Designing an antibody against an HPt domain-containing protein

The binder, an antibody Fv, covers a mostly helical surface on an HPt domain-containing protein from Pseudomonadota, where nonpolar side chains lie among polar and charged ones.

Target sequence: MGDEKHLSIIRTSYLRDLQIQFQKEVTELIDIYLHDAKRKIANLHKALLDANYANYIGAVRELRLRSVDVGAIQFSYRCLQLEIAVQEMRLEFIKELTSLLESEFVAVQLALEHLKASKSQKGSYLIKEYS

Starting design: VH: EVQLVESGGGLVQPDGSLRLSCAVSGYTFIDSDVINWIRQTPGKGLEWVASVYGSGLKFYNPSVKGRITISRDGSKNTFYLQMNSLRAEDTAVYYCAKEEALIIPPALEVWGQGTLVTVSS VL: DIQLTQSPSSLSASVGDRVTITCRASKSLNYFDINLLNWYQQKPGRAPKLLIYAASNLQSGVPSRFSGSGSGTDFTLTISSLQPEDFATYYCQQNILFTSTFGQGTKVEIK

All structures and outcomes here are computed predictions, untested by experiment. Numbering is sequential along each chain, and residues without a heavy-chain or light-chain label belong to the target. Each mutant is built on and compared with the working design, the best so far.

Heavy-chain Ser32 hydrogen-bonds to Gln74, heavy-chain Leu57 meets Leu100, heavy-chain Ile103 grazes Arg11 and Ile73, and light-chain Phe32 covers Leu80 and Glu83. What follows from heavy-chain S32R+L57F+I103F with light-chain F32Y?

Result: The mutant ranks lower. The binder shifts, light-chain Tyr32 moves to Val68 and Ile73, and heavy-chain Arg32 lacks the Gln74 bonds, perhaps because arginine is too bulky there.

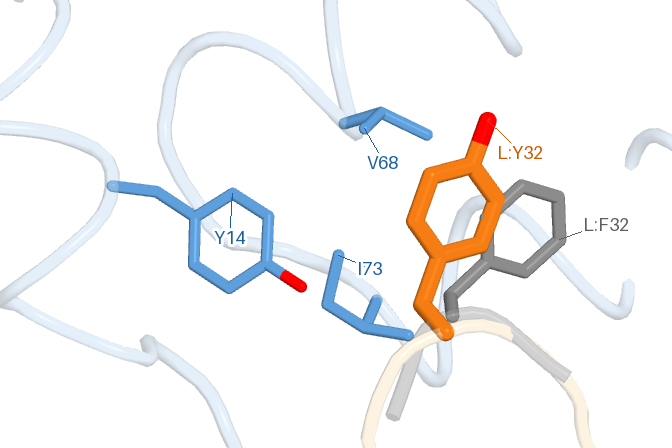
Light-chain F32Y is shown near Val68 and Ile73, the old binder overlaid on the new pose, with the old side chain gray, the new orange and target residues blue. The close-ups each come from a single predicted structure, whose polar contacts are dashed; some don't hold up in repeat predictions, and the text doesn't count them.

Light-chain Ile34 brushes Leu80, while light-chain Leu97 lies against Gln81, Ile84, Ala85 and Arg90. How does light-chain I34Y+L97E fare?

Result: It is predicted to weaken binding. Light-chain Tyr34 hydrogen-bonds to Arg11 and light-chain Glu97 forms a salt bridge with Arg90, but the binder moves and heavy-chain Ser32 loses its Gln74 bonds, which may outweigh these gains.

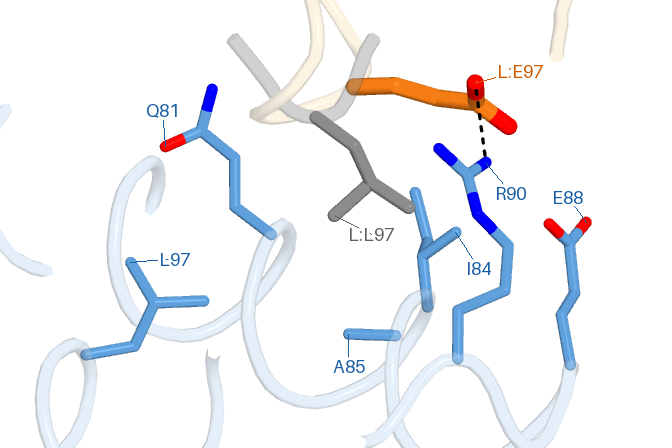
Light-chain L97E is shown with Gln81, Ile84 and Arg90.

Heavy-chain Asp31 touches Ser103, heavy-chain Ser32 bonds to Gln74, heavy-chain Tyr53 meets Leu100, and heavy-chain Ile104 rests on Ile73 and Tyr77. What does heavy-chain D31H+S32Y+Y53W+I104Y do?

Result: The modelled interface deteriorates sharply. Heavy-chain Trp53 reaches Arg78 and heavy-chain Tyr104 adds Val68 and Ser76, but light-chain Ile96 leaves Ile84. So much added bulk may disturb the overall fit.

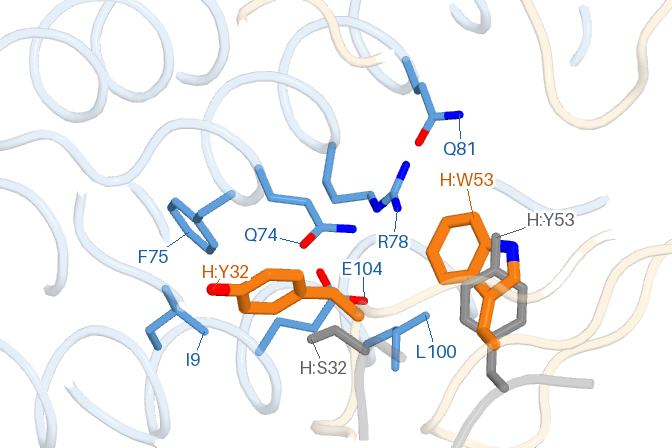
Heavy-chain S32Y+Y53W is shown with Gln74, Arg78, Leu100 and Glu104.

Heavy-chain Tyr27 only skims Ser8, as heavy-chain Ser55 does Leu100. Does heavy-chain Y27V+S55V matter?

Result: It ranks about level and is not kept. Heavy-chain Val27 has no lasting contact and heavy-chain Val55 still skims Leu100, suggesting that both positions are peripheral in this design.

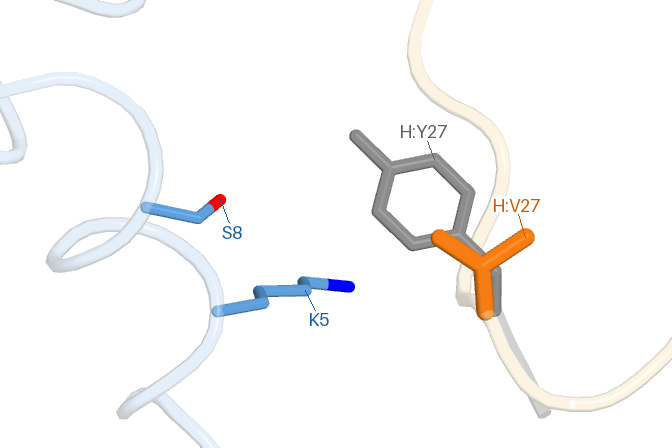
Heavy-chain Y27V is shown with Lys5 and Ser8.

Heavy-chain Leu102 contacts Ser8 and Ile73 and has a backbone hydrogen bond with Arg11, while light-chain Leu36 meets Leu80. What if they change along with the previous two positions, in heavy-chain Y27D+S55N+L102Y with light-chain L36D?

Result: The mutant scores far below the working design. The binder repositions, heavy-chain Tyr102 lands on Ile9, Glu104 and Ala107, and light-chain Asp36 hydrogen-bonds to Tyr77. Losing both leucines' nonpolar contacts is a plausible cause.

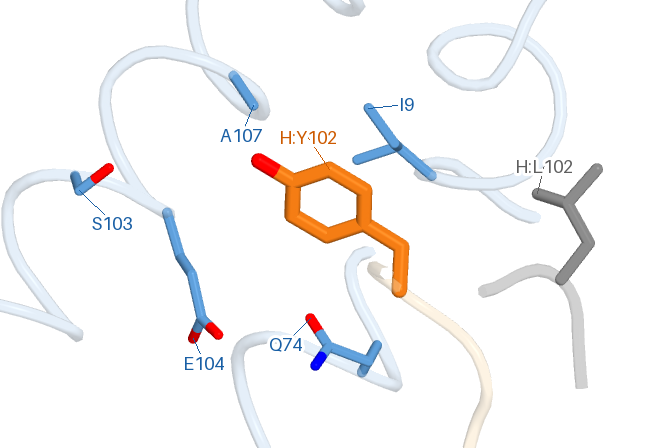
Heavy-chain L102Y is shown with Ile9, Glu104 and Ala107, the old binder overlaid on the new pose.

Heavy-chain Pro105 sits on Tyr77. How does heavy-chain S32T+L57I+I103L+P105Q fare, given that it also alters the residues facing Gln74, Leu100 and Arg11?

Result: It is predicted to destabilize the complex greatly. Heavy-chain Thr32 keeps only the backbone bond with Gln74, and heavy-chain Gln105 and heavy-chain Ile104 both loosen from Tyr77. Proline's rigidity may have been shaping this loop, CDR-H3.

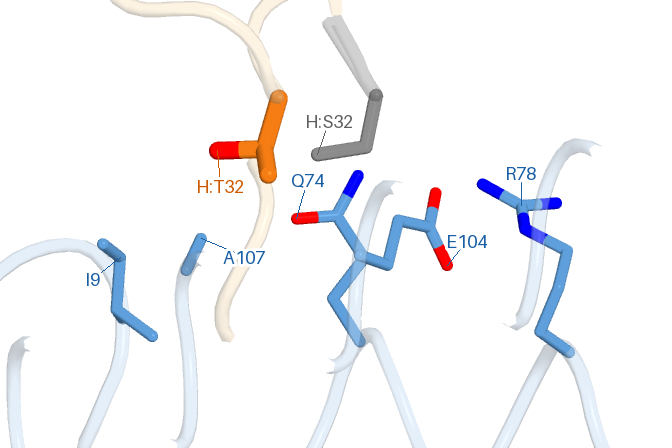
Heavy-chain S32T is shown with Gln74 and Glu104.

Heavy-chain Ile103 hardly reaches the target, whereas heavy-chain Ile104 presses on Ile73 and Tyr77. What comes of heavy-chain I103G+I104M?

Result: The mutant ranks far lower. Heavy-chain Met104 trades Ile73 for Ser76, and heavy-chain Ser32 loses its backbone bond with Gln74. Glycine may leave the loop too flexible.

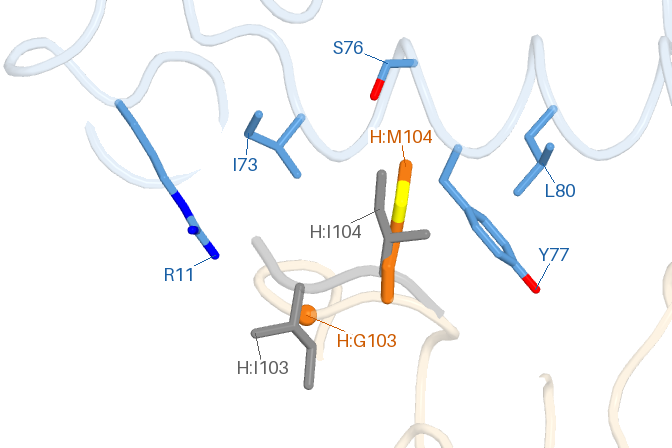
Heavy-chain I103G+I104M is shown with Arg11, Ile73, Ser76 and Tyr77.

Heavy-chain Ile30, in CDR-H1, leans on Ile9. What happens when the same methionine is tried in heavy-chain I30G+I104M?

Result: The modelled interface improves, and this becomes the working design. Heavy-chain Met104 spans Ile73, Ser76 and Tyr77, while Lys5 gains a hydrogen bond with heavy-chain Tyr27 and a salt bridge with heavy-chain Asp33. Glycine may let CDR-H1 resettle, and methionine alone seems unlikely to explain the previous loss.

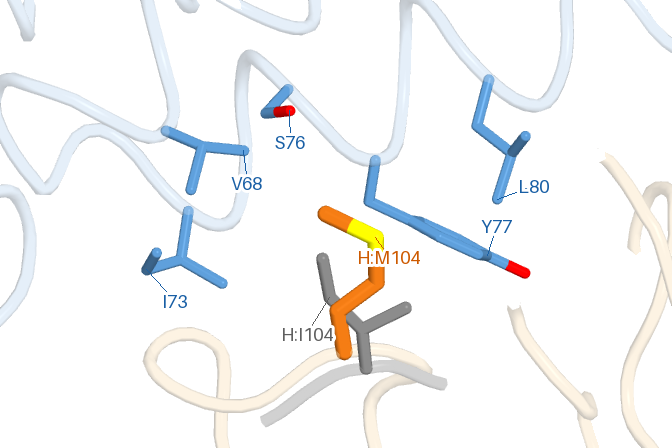
Heavy-chain I104M is shown with Ile73, Ser76 and Tyr77.

Heavy-chain Ser32 now bonds to Gln74, Ser103 and Glu104, and heavy-chain Ala101 pairs its backbone with that of Gln74. How does heavy-chain S32G+A101P compare?

Result: It is predicted to strengthen binding and is carried forward. Heavy-chain Gly32 has backbone bonds with Gln74 and Arg78, heavy-chain Pro101 keeps the pairing and adds Ser8, and heavy-chain Asp33 bonds to Gln74. Glycine may allow a closer approach while proline stiffens CDR-H3.

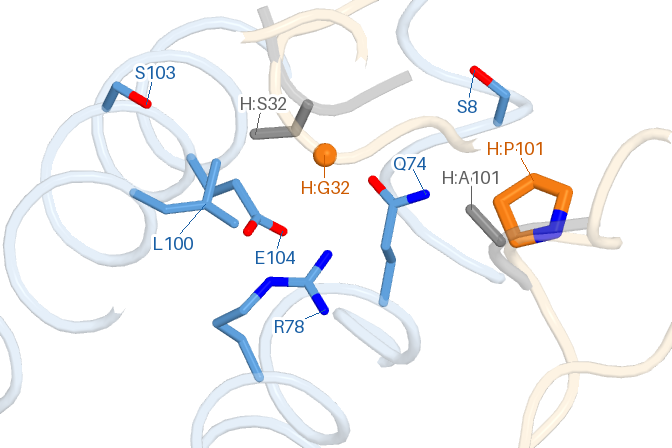
Heavy-chain S32G+A101P is shown with Ser8, Gln74 and Arg78.

Heavy-chain Thr28 has a backbone bond with Lys5, and heavy-chain Asp33 engages both Lys5 and Gln74. What is the effect of heavy-chain T28R+D33S?

Result: It scores below the working design. Those bonds give way to glancing contacts. Removing a negative charge and adding a positive one probably suits Lys5 poorly.

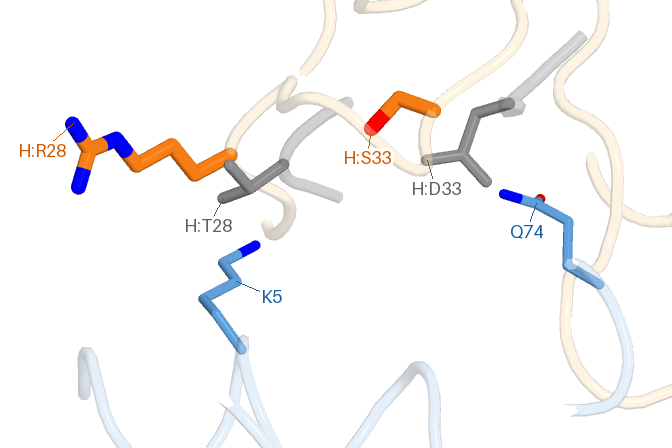
Heavy-chain T28R+D33S is shown with Lys5 and Gln74.

Heavy-chain Met104 lies on Ser76 and Tyr77, while heavy-chain Phe29 grazes Lys5, heavy-chain Ile103 grazes Ile73, and light-chain Leu36 skims Leu80 and Ile84. What about heavy-chain F29I+I103G+M104F with light-chain L36F?

Result: Binding is predicted to weaken. Both new phenylalanines reach Leu80, but CDR-H1 loses contacts with Lys5, Ser8 and Ser103. Heavy-chain Phe29 and heavy-chain Ile103 may support their loops despite touching little.

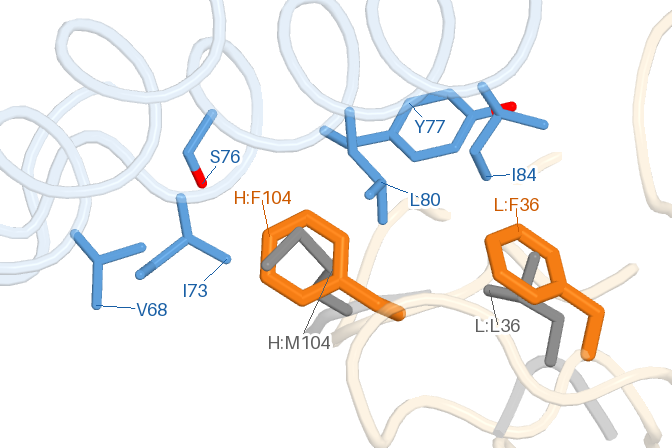
Heavy-chain M104F and light-chain L36F are shown with Tyr77, Leu80 and Ile84.

Heavy-chain Asp31 bonds to Ser103, light-chain Lys27 and light-chain Tyr31 both engage Glu88, and light-chain Leu36 lies near Leu80. How does heavy-chain D31P with light-chain K27Y+Y31S+L36Y do?

Result: It ranks far lower. The binder cannot be placed reliably, so no new contacts explain the drop, though removing both Glu88 partners may contribute.

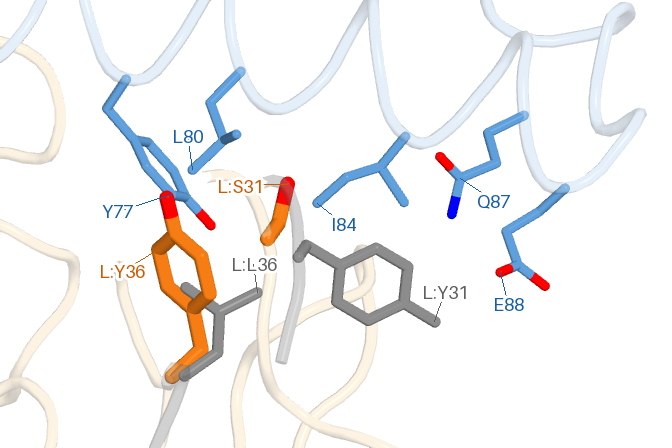
Light-chain Y31S+L36Y is shown with Leu80, Ile84 and Glu88, the mutant overlaid on the earlier design's pose.

Heavy-chain Ile103 brushes Ile73, and heavy-chain Ala107 has no regular partner. What does heavy-chain I103L+A107G change?

Result: The ranking is essentially unchanged, and the working design stays. Heavy-chain Leu103 remains marginal and heavy-chain Gly107 stays clear of the target. Leucine probably stands in adequately for isoleucine.

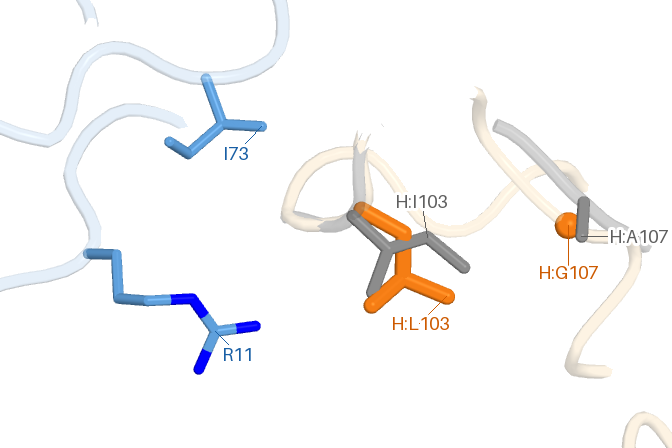
Heavy-chain I103L+A107G is shown with Arg11 and Ile73.

Heavy-chain Asp31 bonds to Ser103, light-chain Asn95 has a backbone bond with Tyr77, and light-chain Phe98 contacts Gln81, Phe93 and Leu97 on the target. Where does heavy-chain D31N+A107G with light-chain N95D+F98M rank?

Result: It scores above the working design and replaces it. The mutated positions keep their partners, while heavy-chain Met104 gains Leu80, heavy-chain Pro105 regains Tyr77, and light-chain Phe32 gains Ile84. A subtly closer fit is plausible, but no single mutation can be credited.

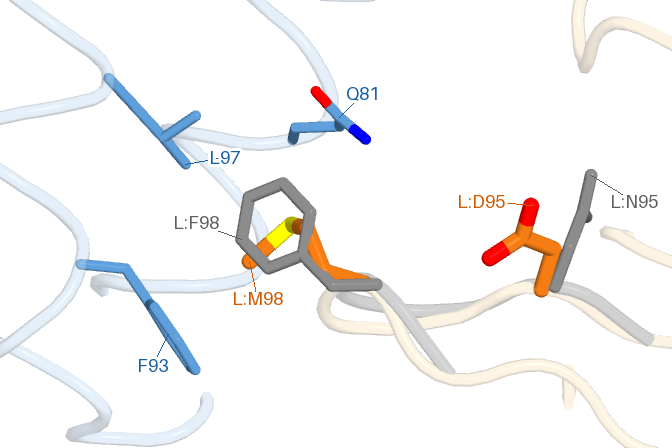
Light-chain N95D+F98M is shown with target Gln81, Phe93 and Leu97.

This mutant is the best overall and ranks far higher than the start, with a confidently predicted interface. It carries heavy-chain I30G+D31N+S32G+A101P+I104M+A107G and light-chain N95D+F98M.

Final design: VH: EVQLVESGGGLVQPDGSLRLSCAVSGYTFGNGDVINWIRQTPGKGLEWVASVYGSGLKFYNPSVKGRITISRDGSKNTFYLQMNSLRAEDTAVYYCAKEEPLIMPPGLEVWGQGTLVTVSS VL: DIQLTQSPSSLSASVGDRVTITCRASKSLNYFDINLLNWYQQKPGRAPKLLIYAASNLQSGVPSRFSGSGSGTDFTLTISSLQPEDFATYYCQQDILMTSTFGQGTKVEIK

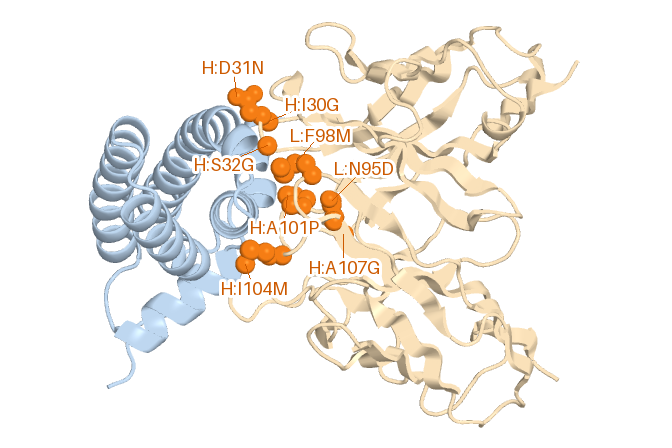
The whole final complex is shown with the target pale blue, the binder pale orange and side chains that differ from the start as orange spheres.

Around Lys5, Gln74 and Arg78, the predictions favor a compact polar fit: glycines at heavy-chain positions 30 and 32, aspartate at 33 and proline at 101. Along the target's nonpolar surface they favor hydrophobic partners, with heavy-chain Met104 and the two prolines after it on Tyr77, light-chain Phe32 and light-chain Leu97 on Ile84, and light-chain Met98 on Phe93. They also favor keeping heavy-chain Leu102 by Arg11, and light-chain Lys27 and light-chain Tyr31 by Glu88.

Because mutations come in groups, the things to avoid are inferences: larger side chains at heavy-chain position 32, glycine at heavy-chain position 103, added positive charge near Lys5, and charged replacements for the light-chain leucines at the interface.